# Mutating a minibinder against a 4Fe4S-binding SPASM domain-containing protein

The target was a 4Fe4S-binding SPASM domain-containing protein from Pseudomonadota.

Target sequence: MTETVKDCHYPWTWMMVTADGAVKPCCFASGFLGNLHEASAEEIWNGAVAVELRRFIKEDRIHPVCAKAPCKYVQGMQAAMEELPTGIPVADTPEQFDEAWYLNAYPDVAKAVQSAAFASGWQHYCLHGRSETRRPRP

Starting binder: DLKELVKQVIEFLLKLEKEDIEYIEIEFVGPGFAEKITKEDIEKLKEKGEVTVEPYENFTTIFFHLKGKKKLFQ

The two are predicted to dock like this:
């Protein structure tokens, strides 16, 4: 079984401090939670970056602080995707596409359609979603 | 100053409550941090939980397990 980002516990149980005062969530993270010369450890531990990182992890999403980190959880995200079945349906016509389902399944797309960035979920799918391997229907 | 960084982290650990967190590891990256952790620091932490300090050549780790507050009748 491949571990992914949601399996990481470090932002709840680990604080890494470097000699220059930087605070990191682990040794692999490319970004920082803060710096002890600028804020207290309590402020950094409960700060906006740390809270956001914990939220991303619960959602099984890679936070920018962990982007391209050579850790098993980030690498597991890629490995888990490679282990997925390759039978994700592809819609080449509007009849193969479920607009209502697509917008419900992808709130980011629904928001973009509501803001008129795209005319429909189908337009988003044709321009971006297909190449992003999003599902066109249940 | 390594001593000030250690002091800030120890003060943070001393503020933690078991209701919010049961376990935390602190890793100080680089040499020299272990020498800045005093016996007094360790004794204060032991009043709140189990603490182990493991010094290594290029980093030092504090393992801290918090315990519940002492009851008045114990």
């Amino acid at each position: 079984m491949t571990e992914t980002v949601k399996d990481c516990h470090y932002p709840w149980t680990w604080m890494m401090v470097t000699a220059d005062g930087a605070v990191k969530p682990c040794c692999f993270a490319s970004g920082f939670l803060g710096n002890l010369h600028e804020a207290s450890a309590e402020e950094i531990w409960n700060g906006a970056v740390a809270v956001e990182l914990r939220r991303f992890i619960k959602e099984d999403r890679i936070h920018p602080v962990c982007a391209k980190a050579p850790c098993k959880y980030v690498q597991g995200m890629q490995a888990a995707m490679e282990e997925l079945p390759t039978g994700i349906p592809v819609a080449d016509t509007p009849e193969q596409f479920d607009e209502a389902w697509y917008l419900n399944a992808y709130p980011d797309v629904a928001k973009a359609v509501q803001s008129a960035a795209f005319a429909s979920g189908w337009q988003h799918y044709c321009l971006h979603g297909r190449s992003e391997t999003r599902r066109p229907r249940p | 100053d390594l001593k000030e960084l250690v002091k800030q982290v120890i003060e943070f650990l001393l503020k933690l409550e078991k209701e919010d967190i049961e376990y935390i590891e602190i890793e100080f990256v680089g040499p020299g941090f272990a020498e800045k952790i005093t016996k007094e620091d360790i004794e204060k932490l032991k009043e709140k939980g189990e603490v182990t300090v493991e010094p290594y050549e290029n980093f030092t780790t504090i393992f801290f397990h918090l315990k519940g507050k002492k009851k008045l009748f114990q």

All structures and binding effects here were predicted by computation, not measured at the bench.

## Variant 1: T61I

Predicted binding after T61I appeared unchanged. Neither side chain at this position in the binder's third strand made steady contact with the target. The starting design remained the current lead.

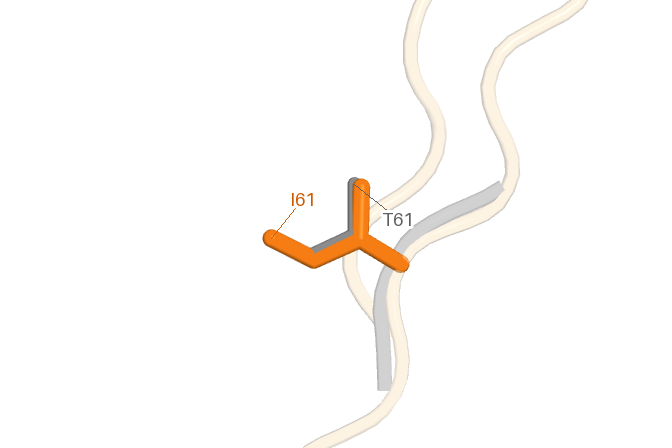
T61I, with the old side chain gray and the new one orange; target residues, otherwise blue, are too distant to appear. Only one of the repeated predictions is pictured each time, with dashes for its possible hydrogen bonds; only those that persist from model to model count as bonds in the text.

## Variant 2: L5Y, Q8T, Y23V, F28Y

Following these mutations, computed affinity held near that of the current lead. On the binder's first helix, Y5 gained hydrogen bonds to target G21 and H37, while T8 hydrogen-bonded to the target backbone at A41 instead of L36. However, V23 only grazed target T13, and binder L2 and F33 left target A19. Gains and losses may have cancelled, and nothing was kept.

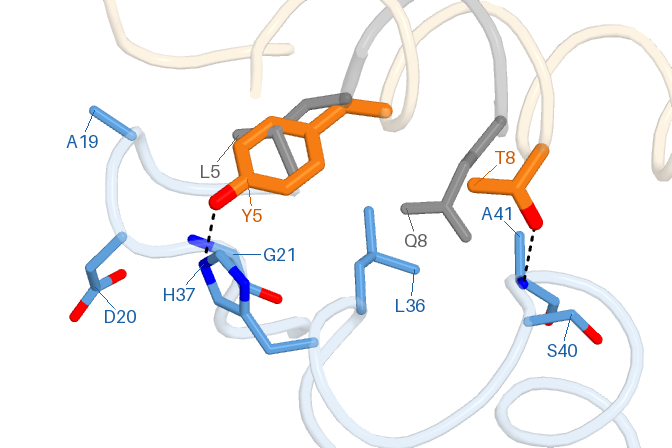
L5Y and Q8T near target G21, L36, H37 and A41.

## Variant 3: E25I

E25I was predicted to be an improvement. In the binder's first strand, both residues made backbone hydrogen bonds with target T13 and M15 and lay against W14, so the contacts alone did not explain the gain. Isoleucine favors strands and plausibly suited the tryptophan ring better than a charged glutamate. This became the current lead.

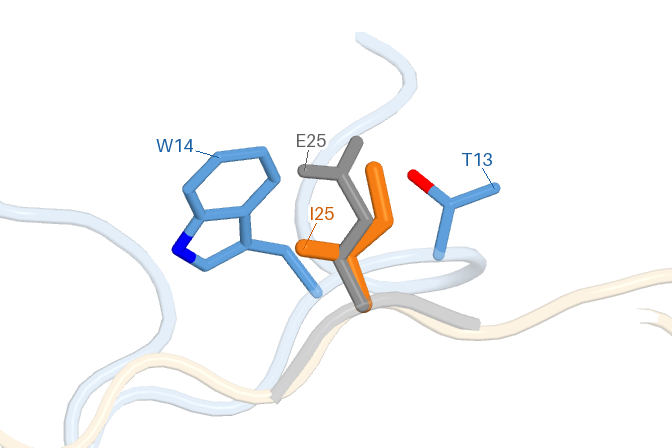
E25I beside target T13 and W14, with the old binder overlaid on the new pose.

## Variant 4: F12Y, I26V, F33M, F59Y

The calculations placed this set below the current lead. Binder Y12 added a hydrogen bond to target N46 and M33 reached target V17, while Y59 made no steady contact. The shorter V26 nearly lost target M15, a possible cause that was never tested alone. The set was dropped.

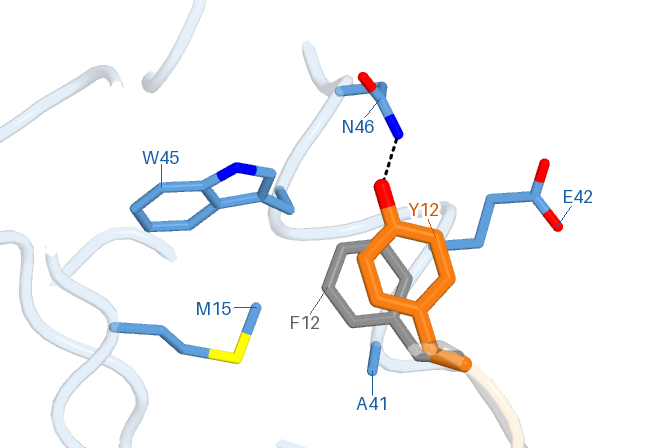
F12Y among target M15, A41, E42, W45 and N46.

## Variant 5: V29A, N58H, T61I, K69I

After these mutations, the binder was expected to bind tighter. A29 preserved valine's contacts with target M16, V17 and T18. In a binder loop, H58 reached target E99 and S120, where asparagine had made no steady contact. I61 brushed target P94, and I69 stayed out of the interface.

Elsewhere, binder E27 gained a hydrogen bond to target W14 and binder F59 settled against target P94, although binder E54 came near the like-charged target E95. The broader interface may have helped, but no single mutation could take the credit. All four were carried into the new current lead.

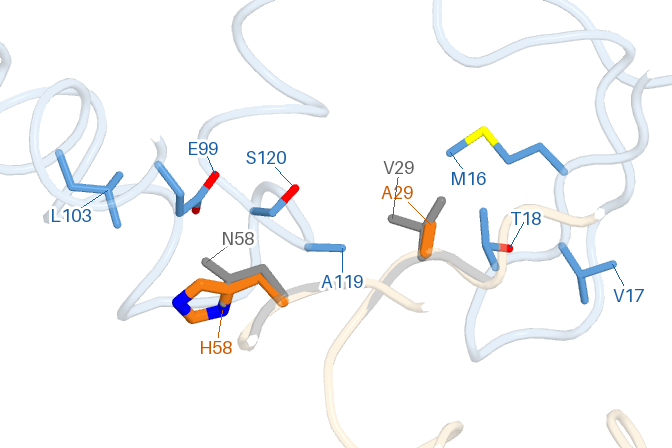
V29A and N58H near target M16, T18, E99 and S120, with the old binder overlaid on the new pose.

## Variant 6: E27K

Per the model, E27K probably lowered affinity. Lysine preserved the backbone pairing with target M15 and V17 but lost glutamate's hydrogen bonds to target W14 and W122. A tryptophan's ring NH needs an acceptor, which a lysine side chain cannot supply, so this was a likely cause. Binder H58 also lost target E99. E27 stayed.

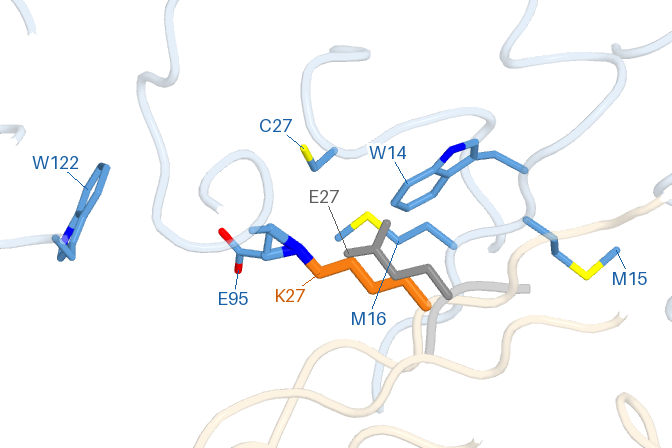
E27K near target W14, M16, E95 and W122.

## Variant 7: E4R, A29V, F59M, T60A

Modelled binding after this combination looked about the same. Binder M59 covered target P94 and W122 as phenylalanine had, and V29 retained target M16 and V17. R4 only skimmed the target, A60 made no steady contact, and H58 lost target S120. The hydrophobic swaps seemed tolerated, but no mutation was adopted.

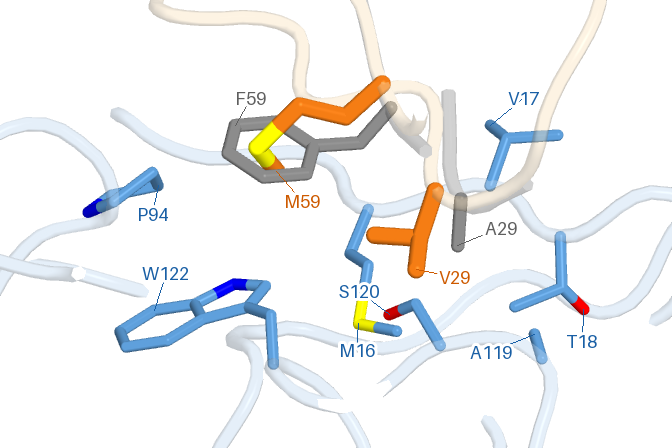
A29V and F59M near target M16, V17, P94 and W122.

## Variant 8: A29G

Following A29G, predicted affinity fell far below that of the current lead. Alanine had rested against target M16 and T18 and paired with the V17 backbone; glycine lost all of this and merely grazed target A19. Removing the methyl group probably both cost packing and loosened the strand. Alanine was retained.

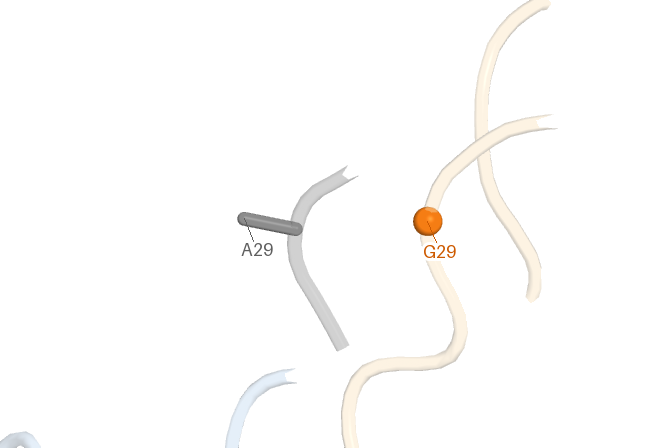
A29G, with the old binder overlaid on the new pose and no target residue close enough to draw.

## Variant 9: I26E, E27D, A29Y, Y56H

This set was predicted to be a major setback and was discarded. No reliable pose emerged, so the new contacts were unknown. Binder E26 put a charge where isoleucine had met target M15, D27 shortened a hydrogen-bonding side chain, and Y29 added bulk. Any of these could have disturbed the strand pairing.

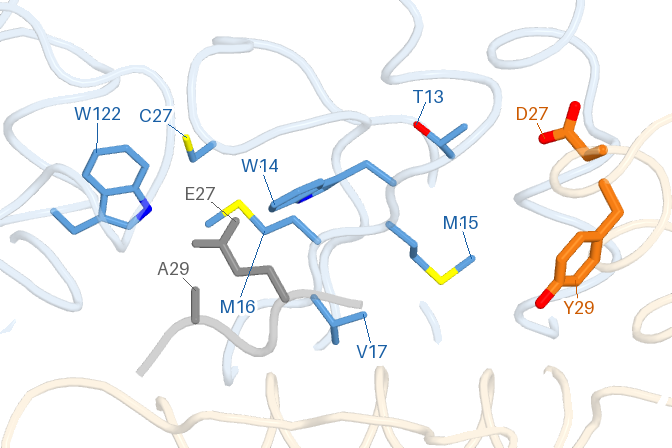
E27D and A29Y overlaid on the earlier pose, near target W14, M16, V17 and W122.

## Variant 10: F12Y, E27R, F28M, A29I

The calculations ranked this variant far below the current lead. The pose shifted: binder R27 lost target W14 and W122, Y12 lost target M15, and M28 scarcely reached target V17. Backbone pairing survived, and I29 even extended it to target A19, suggesting that pairing could not replace side-chain fit. Nothing was carried forward.

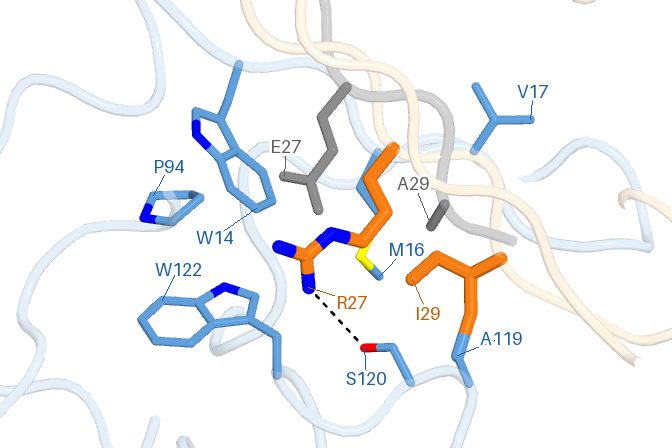
E27R and A29I near target W14, M16, V17 and W122.

## Variant 11: Q8N

After Q8N, the binder was expected to bind as before. The shorter amide lost glutamine's hydrogen bond to the target L36 backbone and most of its packing there, so this helix contact apparently contributed little. The current lead kept Q8.

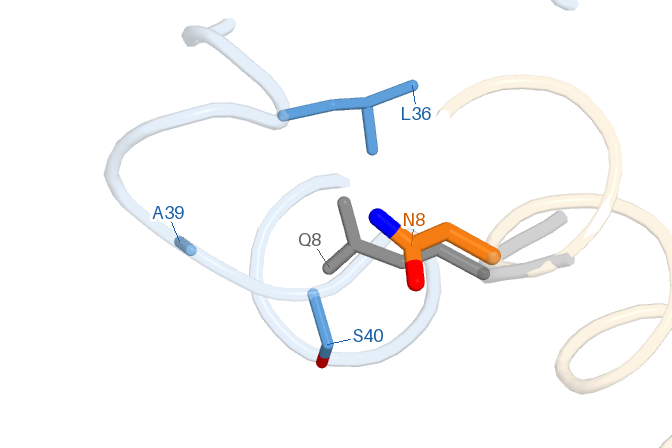
Q8N beside target L36, A39 and S40.

## Variant 12: F33Y

Per the model, F33Y probably left affinity unaltered. This binder loop residue traded packing against target A19 for a hydrogen bond to its backbone, while binder A29 lost target M16. The exchange seemed roughly even, and F33 stayed.

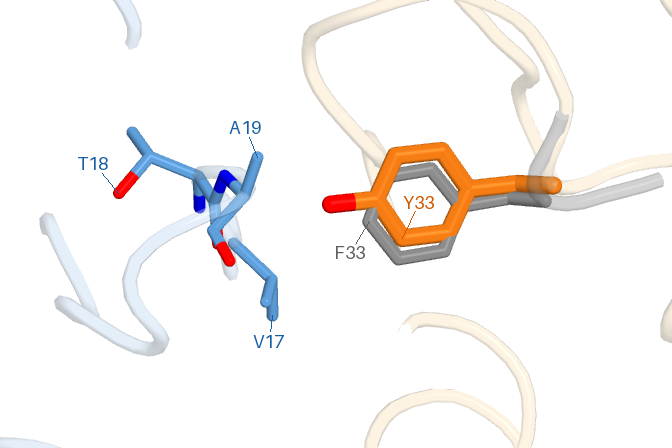
F33Y beside target V17, T18 and A19.

## Variant 13: L2V, E27K, F28L, F33Y

Predicted binding after these mutations was sharply reduced. Binder K27 lost target W14 and W122, V2 and L5 lost target A19, and Y33 made only glancing contact, although L28 still met target V17. The drop exceeded that of E27K alone, perhaps because packing around target A19 also thinned. The set was rejected.

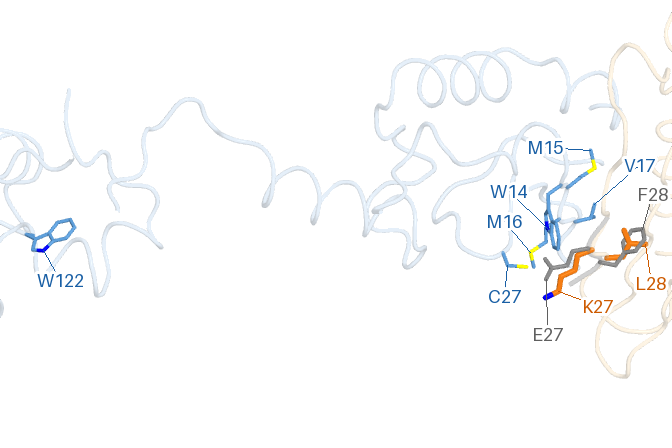
E27K and F28L near target W14, V17, C27 and W122.

## Variant 14: I25T, E27Q, F28L, P31A

Computed affinity following this combination decreased steeply from that of the current lead. Binder Q27 kept a hydrogen bond to target W14 but not W122, and binder H58 lost target E99 and S120. T25 and L28 retained their positions' contacts, while A31 lost a faint one with target A119. A neutral residue at 27 and a more polar one at 25 may both have hurt. None was kept.

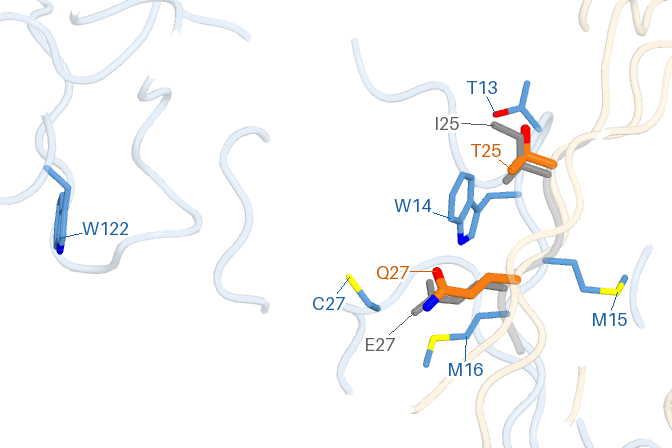
E27Q and I25T near target T13, W14, M16 and W122.

## Variant 15: F12S, I25V, A29N, H58K

This variant was likely a setback, according to the prediction. Binder S12 gave up phenylalanine's packing against target M15 and W45, K58 lost histidine's contacts, and E27 lost its hydrogen bond to target W122. V25 and N29 maintained the backbone pairing. Losing the aromatic ring was one plausible cause among several, and the current lead stood.

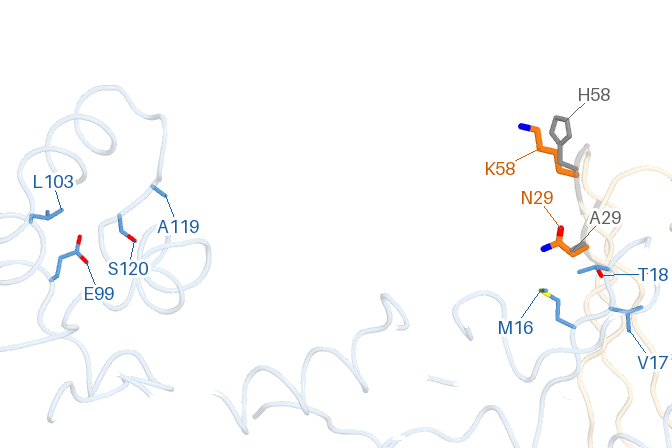
A29N and H58K near target M16, T18, E99 and S120.

## Variant 16: I26L, E27M, P31K, F33M

Modelling put this set far below the current lead, and it was dropped. There was no dependable pose from which to read contacts. Methionine could not reproduce binder E27's hydrogen bonding to the target tryptophans, but the other mutations may have contributed too.

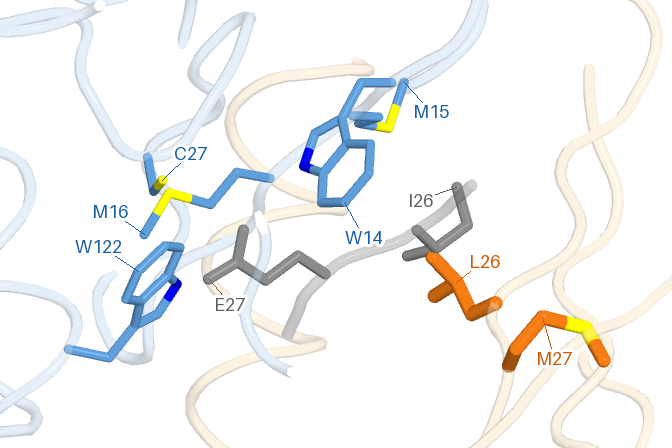
E27M and I26L overlaid on the earlier pose, near target W14, M15, M16 and W122.

## The final design and what this target wants

The best predicted design was variant 5, which carried E25I, V29A, N58H, T61I and K69I and had a confidently modelled interface.

Final binder: DLKELVKQVIEFLLKLEKEDIEYIIIEFAGPGFAEKITKEDIEKLKEKGEVTVEPYEHFTIIFFHLKGIKKLFQ

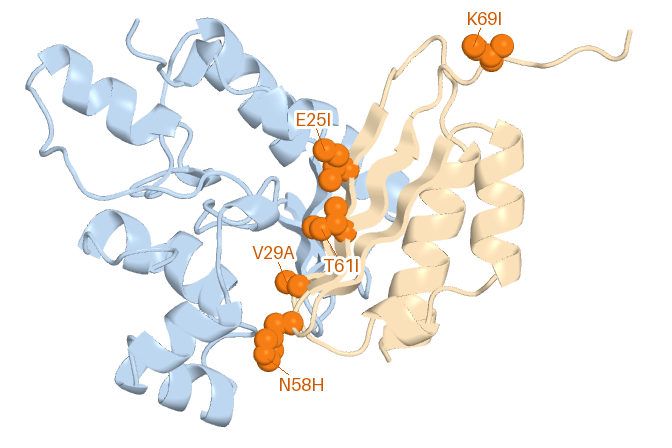
The final complex, with the target pale blue, the binder pale orange and the mutated side chains as orange spheres.

The predictions favored a binder strand, residues 25 to 29, paired with the target backbone at T13, M15 and V17. Along it, they preferred isoleucine over glutamate at 25, against target W14, and glutamate at 27, accepting hydrogen bonds from target W14 and W122. Alanine or valine suited position 29, while hydrophobic I26 and F28 covered target M15 and V17.

Around that strand, the best design set binder F12 against target M15 and W45, H58 against target E99 and S120, and F59 against target P94 and W122, though none of these positions was tested alone. Binder positions 8 and 33 tolerated conservative changes.

The predictions argued most directly against glycine at 29 and lysine at 27. Every other variant that replaced binder E27, I26 or F12 also fared worse, though always with accompanying mutations. Extra hydrogen bonds elsewhere brought no predicted gain when existing packing was lost along the way.